The starting design was a 92-residue minibinder set against a YraN family protein from Marivivens.

Target sequence: MTAKARRGSLAYHSGVAAEGIVERAYEERGAEIIERRWRGRAGEIDLIARHQNLTVFIEVKASSRHDTAAMHLRKRQLERICLSACDYMAKHAKGKAMRIDLATVDGAGQVRVYENISFDL

Starting binder sequence: RRRLFEDDDEDDRFLRLLFGGDSGARRKLRRRLIDRAEEWKEEAAKRGDEEAQEDVEEIIKNIKQLFRMPGKKRRRRVWNANDGSYEDYLRR

Computed backbone of the complex, before any changes:
Amino acid sequence: MTAKARRGSLAYHSGVAAEGIVERAYEERGAEIIERRWRGRAGEIDLIARHQNLTVFIEVKASSRHDTAAMHLRKRQLERICLSACDYMAKHAKGKAMRIDLATVDGAGQVRVYENISFDL
Amino acid sequence: RRRLFEDDDEDDRFLRLLFGGDSGARRKLRRRLIDRAEEWKEEAAKRGDEEAQEDVEEIIKNIKQLFRMPGKKRRRRVWNANDGSYEDYLRR
């Protein structure tokens, strides 16, 4: 009877679930999640992780397929993520190395990571 | 050594869509980021906020570092977390 209310809640929780799945994937590979939904000057970053001496900024996209999820990353969003990542480094990690990753989650909960999407640094 | 990415053209096309398939998109992105940070610096200067200007200078430094071209390139990788497979995209 109240399908419309359930739809809104499920959509939000699905996004949060995808971020949690990605967190576990990075942790299983030896990274430490140090921030969630960090707000920078230019926008919000979904996840920030530390791996050895590298700070990794992670954008999470979910869809039924990985390529569809990756297509949801818009150029303007990437610009905001890069600016916010640089803002974070200026505040918390001066002089340290950074990387920006895209993590996609498909309909089965499988994670694919596109490392270093800002290309050669 | 076995490479898994050669049989998945959709990953290559996605990266091409994001950046136009060449380094020109990266340079345009870098330029846009620097321009935006310079606007922040100008705004701080108009209000006489030297501390904010210094903060933005550090942001600009980080932008340049993010897009710096080193003498030896780091390989960009795509991996599937659930099965641990990797691809190496840096060689064309």

The binder's second and third helices lay across the target helix bearing E79, C82, L83, C86 and D87. A short binder strand around V78 and W79 ran alongside target residues V111 to E115, joined to them by backbone hydrogen bonds, while F19 in the binder's first helix reached target I117. All structures and binding outcomes described here were computed predictions, and none was measured in an assay.

## Variant 1: I59T+R75K+N80D

I59T+R75K+N80D made a tighter predicted binder than the starting design. In the third helix, T59 kept isoleucine's contacts with target C86 and D87 and added a hydrogen bond to D87. On the strand, D80 turned a hydrogen bond with target R112 into a salt bridge. Binder position 75 made no lasting contact, and the pose shifted. Better pairing with the charged residues plausibly helped, although no swap was tested alone. All three were carried forward in the current lead.

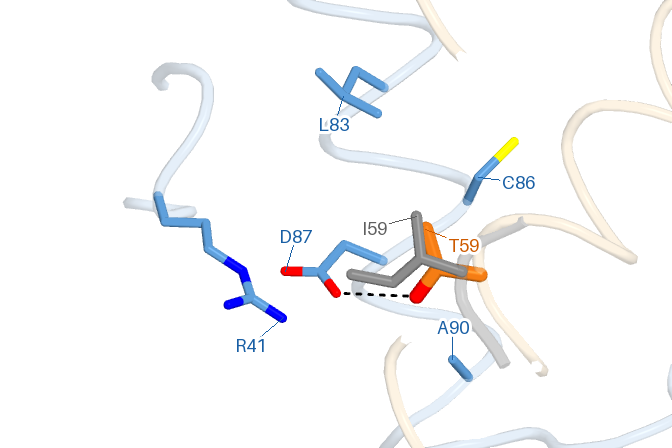
I59T near target C86 and D87, with the old side chain gray, the new one orange and target residues blue. Only one of the repeated predictions is pictured each time, with dashes for its possible hydrogen bonds; the text follows the consensus of the predictions, so the two can differ.

## Variant 2: F19L+V56I+L66M

Prediction placed F19L+V56I+L66M below the current lead. L19 retained target I117 but lost D120. In the third helix, I56 leaned more fully on target R41, while M66 exchanged target C82 and S118 for F119. The binder shifted, and its new contacts apparently failed to repay those lost.

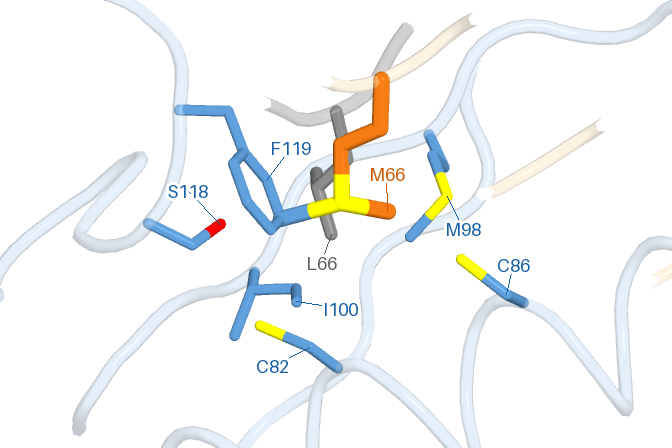
L66M among target C82, C86, M98 and F119.

## Variant 3: G20S+R26T+R74Y

When the binder was modified by G20S+R26T+R74Y, its predicted affinity fell. In the second helix, R26 had hydrogen-bonded to the backbone of target F119 and L121, which the much shorter threonine no longer engaged. S20 only grazed target D120, as glycine had, and Y74 gained target F119. Releasing the target's tail was a plausible cost.

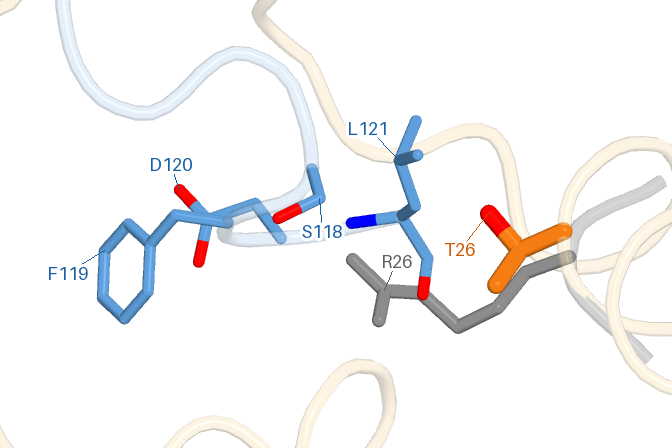
R26T beside target F119 and L121.

## Variant 4: F5I+F19L+E58Q

With F5I+F19L+E58Q in place, the modelled binder underperformed the current lead. Binder position 5 stayed off the interface, and Q58 preserved contact with target A90 and K94, though without a negative charge to complement the lysine. L19 again lost target D120. Either the missing ring or the missing charge could have mattered.

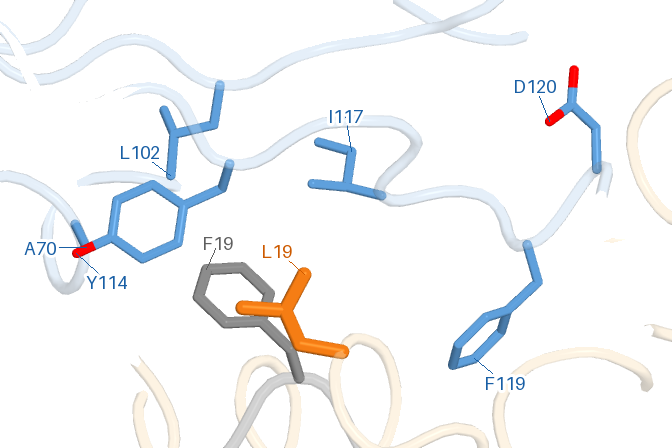
F19L near target I117 and D120.

## Variant 5: G21V+N62K+R77D

For the binder carrying G21V+N62K+R77D, computed association was strongly disfavored relative to the current lead. In the third helix, K62 gave up asparagine's hydrogen bond to the backbone of target C86 and reached target M89 and the K96 backbone. V21 made no stable contact. D77 kept its backbone bond to target E115 and removed a positive charge near target R29. Since that change looked harmless, suspicion fell tentatively on the displaced bond at binder position 62.

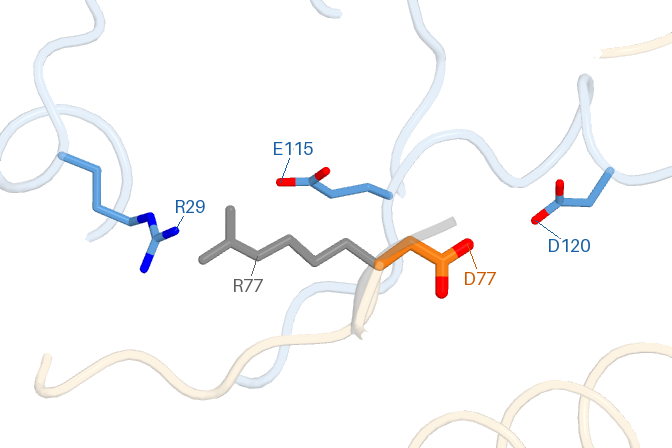
R77D near target R29 and E115.

## Variant 6: L15I+R36Y+W40F

The L15I+R36Y+W40F mutant was expected to bind far less avidly than the current lead. In the second helix, W40 had spanned target R41, A42, L83 and D87, whereas phenylalanine reached only R41. Y36 stayed against target L83, and I15 gained target K75 and L78 in a shifted pose. Losing the broad indole surface seemed the likeliest cause.

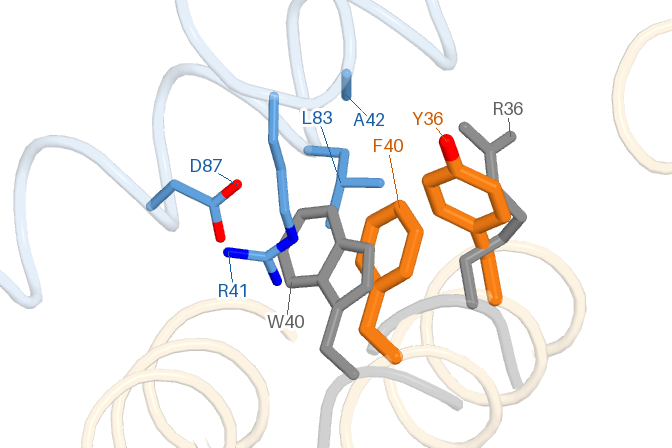
W40F and R36Y with target R41, A42, L83 and D87.

## Variant 7: E58D+T59Q+V78Q

E58D+T59Q+V78Q made a much looser predicted binder than the current lead. The shorter D58 lost target K94, and Q59 hydrogen-bonded to the backbone of target L83 instead of to D87. Q78 still lay against target R112 and Y114, but put a polar amide where valine had offered a compact, strand-favoring side chain. Each change may have contributed.

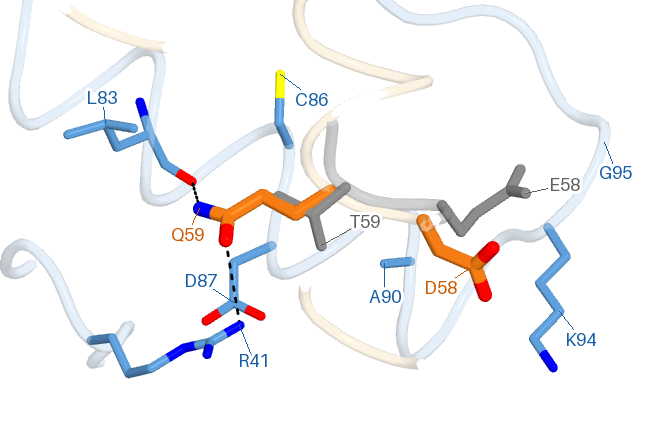
T59Q and E58D near target L83, D87 and K94.

## Variant 8: R26Q+F67M

Modelling put R26Q+F67M below the current lead. Q26 retained a hydrogen bond to the backbone of target F119 but let go of L121. In the third helix, M67 only brushed the target around C82, much as phenylalanine had. A reduced hold on the target's tail again offered an explanation.

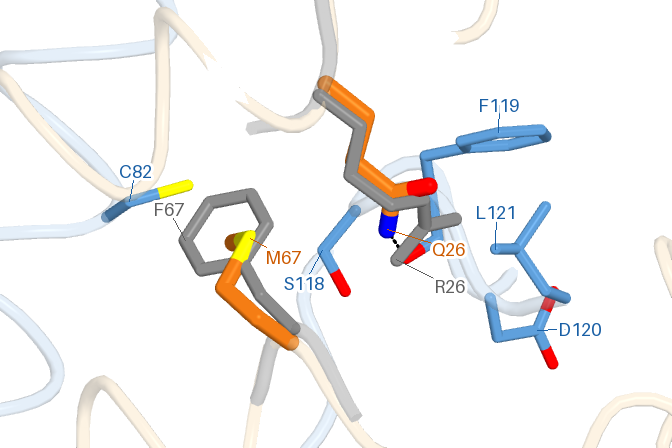
R26Q and F67M near target C82, F119 and L121.

## Variant 9: L18I+R36E

The binder was next altered by L18I+R36E, and its predicted affinity rose. In the first helix, I18 settled against target A70 and M71, where leucine had found no lasting contact. E36 kept target L83 and formed a salt bridge with target R80, a partner that arginine would repel. Elsewhere, the backbone of binder G20 bonded to target K75, and binder D55 paired with target K94. Both nonpolar fit and charge matching may have helped, and the two swaps joined the current lead.

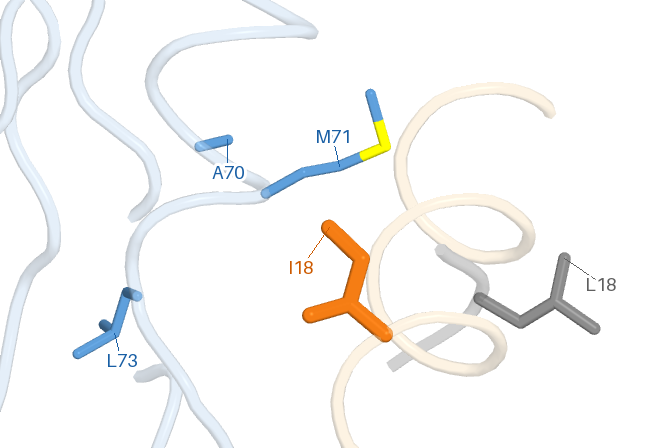
L18I near target A70 and M71, with the old binder laid onto the new pose.

## Variant 10: R26Y+D55V

With R26Y+D55V in place, the binder was predicted to underperform the current lead. Y26 rested on target L121 but lacked arginine's hydrogen bonds, which in this lead went to the backbone of target S118 and F119. In the third helix, V55 traded the salt bridge with target K94 for contact with K91. Nonpolar contact apparently substituted poorly for these polar links.

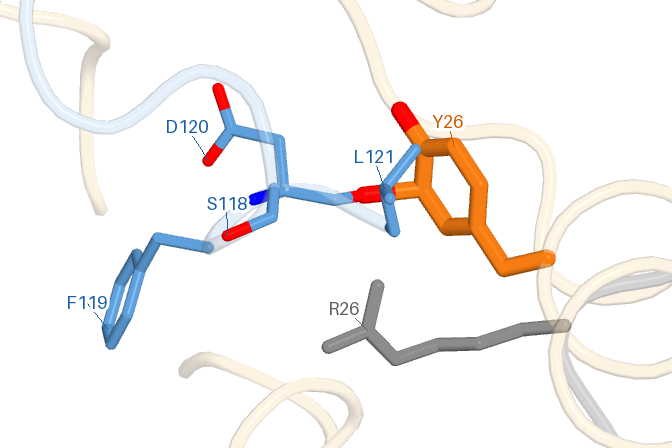
R26Y beside target S118, F119 and L121.

## Variant 11: R26Y+L29M

For R26Y+L29M, modelled association was disfavored relative to the current lead. Y26 lay against target F119 and L121 without hydrogen bonding, while nearby M29 kept target E79 but left L121 for K75. As the binder shifted, its F14 lost target D67 and Y114, suggesting that the disturbance spread to the first helix.

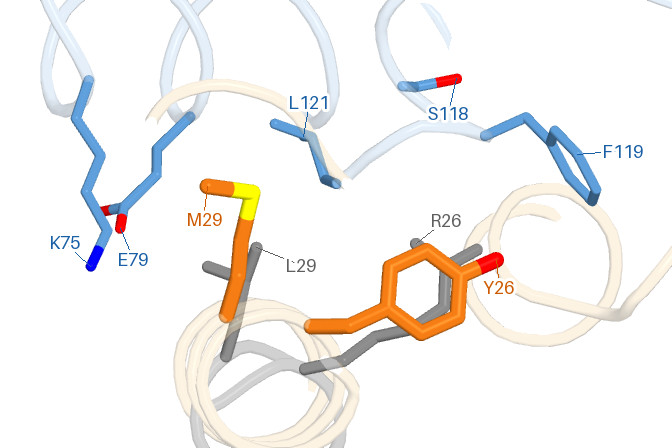
R26Y and L29M with target K75, E79, F119 and L121.

## Variant 12: F14V+F19L+R26Y

The F14V+F19L+R26Y mutant was predicted to bind much less avidly than the current lead. F14 had covered target D67, A70, M71 and Y114, and F19 had met target L73, L78, I117 and D120. V14 merely skimmed the surface, L19 disengaged, and Y26 lost arginine's hydrogen bonds. The smaller side chains probably could not fill the space beneath the first helix.

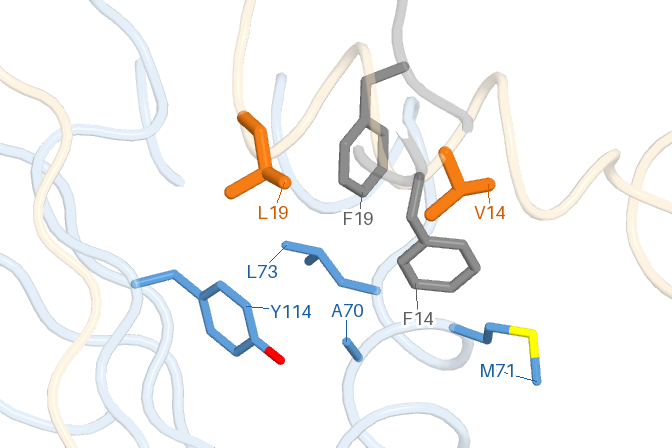
F14V and F19L near target A70, M71, L73 and Y114, with the old binder laid onto the new pose.

## Variant 13: A52E+K72R

A52E+K72R left predicted binding about as tight as in the current lead. In the third helix, E52 formed a salt bridge with target R41 where alanine had been idle, while binder loop position 72 stayed unengaged. The ion pair may have only repaid the cost of shedding water. Neither swap was kept.

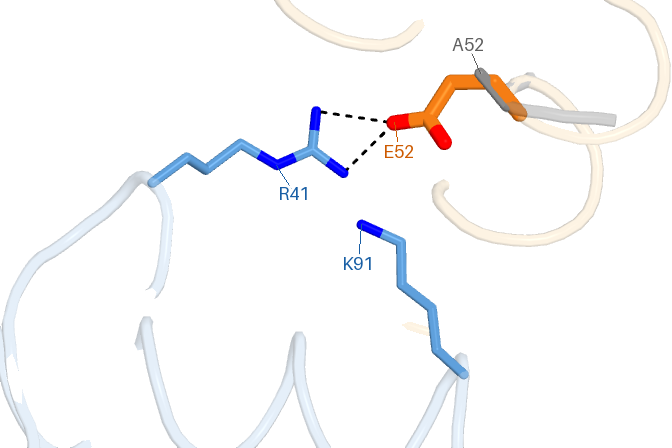
A52E near target R41 and K91.

## Variant 14: F19L+R26Y

Prediction placed F19L+R26Y far below the current lead. L19 retained only target I117. Y26 did hydrogen-bond to the target backbone this time, at I117 and F119, but the pose shifted and binder F14 lost target D67, A70 and Y114. Comparison with variant 12 showed that a large drop did not require F14V.

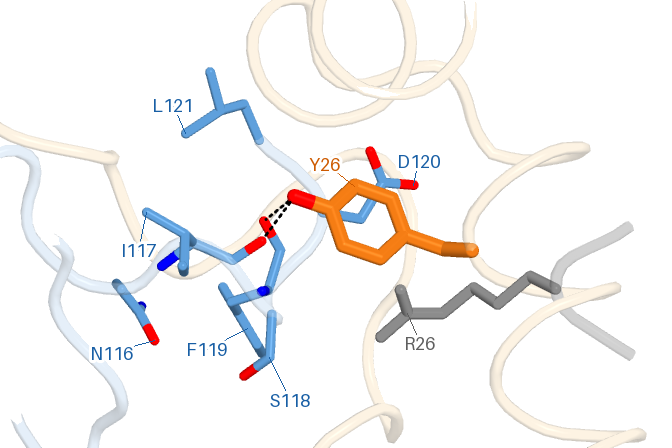
R26Y beside target I117, S118, F119 and D120.

## Variant 15: G21F+R76V

When G21F+R76V altered two binder loops, computed affinity fell. F21 lay against target K75 and L121, where glycine had only brushed K75, and V76 came lightly against target E115 and N116. Meanwhile the binder moved, its L15 losing target Y114 and its I18 losing target A70. The added ring may have unseated the neighboring helix.

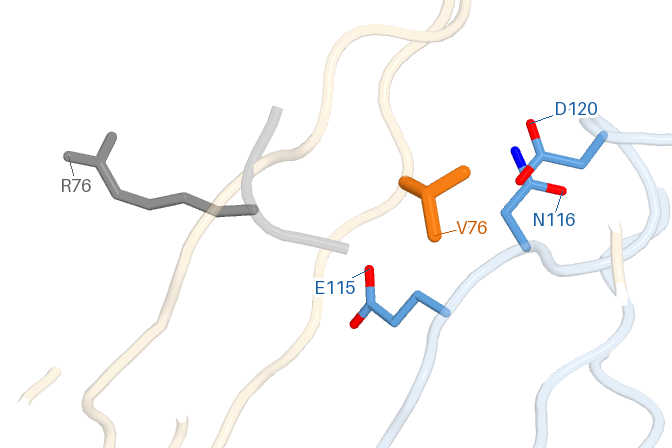
R76V near target E115 and N116, with the old binder laid onto the new pose.

## Variant 16: R3I+V78F

With R3I+V78F in place, the modelled binder fell far short of the current lead. I3 removed a positive charge near target R112, seemingly a benign change. F78 met the same target residues as valine, R112 and Y114, but binder F14 and L15 lost contacts, including that of L15 with target Y114. A bulky ring on the strand plausibly crowded the first helix.

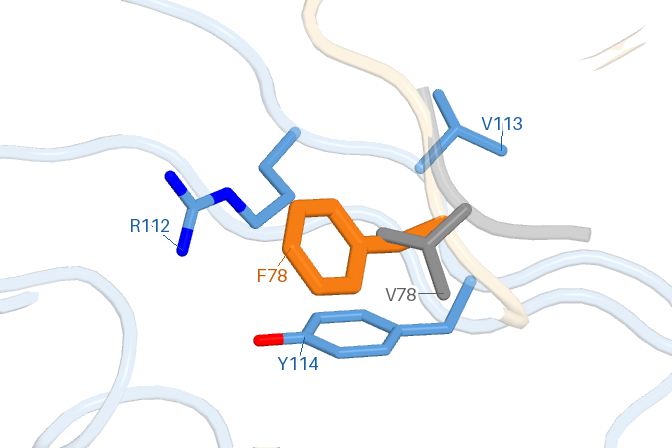
V78F beside target R112 and Y114.

## Variant 17: L17E+G21F+K72R

For the binder carrying L17E+G21F+K72R, predicted association was less favorable than for the current lead. Binder positions 17 and 72 remained unengaged. F21 again reached target K75 and L121, while binder R26 lost its hydrogen bonds to the target's tail. As in variant 15, bulk in this loop seemed to come at the expense of existing contacts.

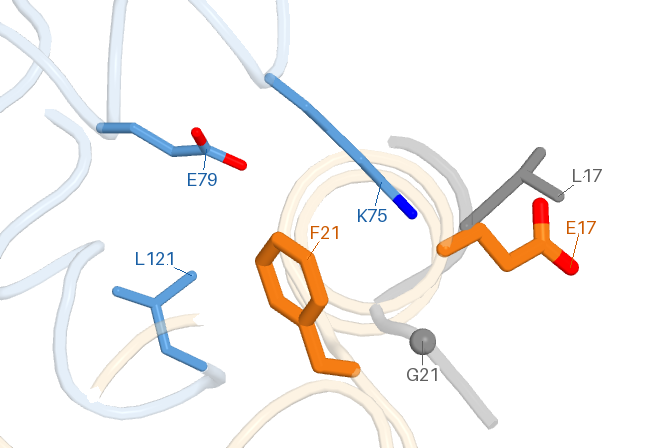
G21F and L17E with target K75, E79 and L121.

## Variant 18: R26M+R77H+E87D

The R26M+R77H+E87D mutant was expected to bind far less avidly than the current lead. M26 touched target F119, but its side chain could not donate arginine's hydrogen bonds. H77 preserved the backbone pairing with target E115, and binder position 87 stayed clear of the interface. The contacts pointed to R26M, without fully explaining the size of the drop.

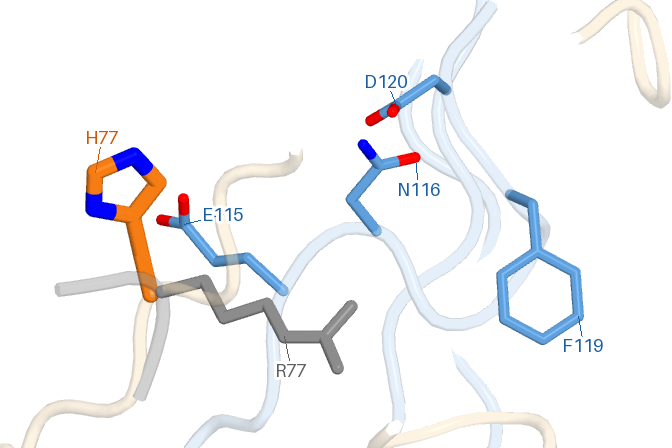
R77H near target E115 and N116.

## Variant 19: M69R+R74H

M69R+R74H made the predicted binding neither appreciably tighter nor looser than that of the current lead. In the loop before the strand, R69 lost methionine's faint contact with target F119, while H74 gained F119 and a hydrogen bond to target N116. These contacts brought no evident benefit, and neither swap was kept.

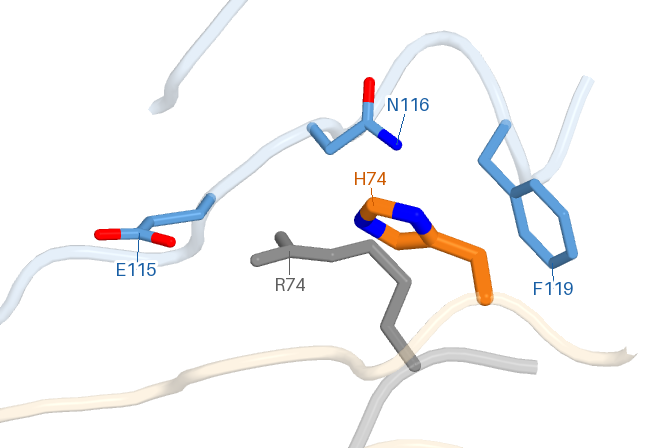
R74H beside target N116 and F119.

## What the predictions favored

The best design was variant 9, which carried L18I+R36E+I59T+R75K+N80D. It was predicted to bind far better than the starting design, with a confidently modelled interface.

Final binder sequence: RRRLFEDDDEDDRFLRLIFGGDSGARRKLRRRLIDEAEEWKEEAAKRGDEEAQEDVEETIKNIKQLFRMPGKKRKRRVWDANDGSYEDYLRR

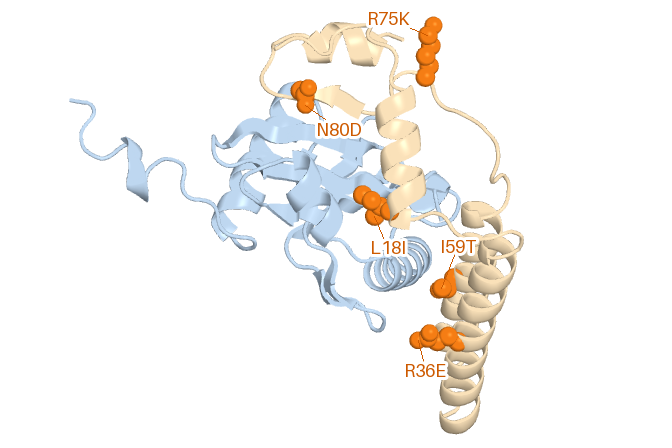
The final complex, with the target pale blue, the binder pale orange and side chains that differ from the start as orange spheres.

Because swaps were always combined, preferences at single positions remained inferences. Along the target helix from E79 to A90, the predictions favored nonpolar contact from binder L33, I63, L66 and the broad ring of W40. Matched polar groups bordered this surface: binder R32 with target E79, E36 with target R80, T59 with target D87, N62 with the target's C86 backbone, and D55 and E58 near target K94. On the binder strand, they favored intact backbone pairing around W79, a compact nonpolar V78, and an acidic D80 facing target R112.

The binder's first helix fared best with aromatic F14 and F19 and a branched I18, followed by a glycine-rich loop. The target's tail was best served by arginine at binder position 26, long enough to donate hydrogen bonds to its backbone, and every variant replacing it fared worse. The predictions argued against shrinking the interface aromatics, enlarging binder positions 21 or 78, and gaining peripheral contacts at the expense of established ones.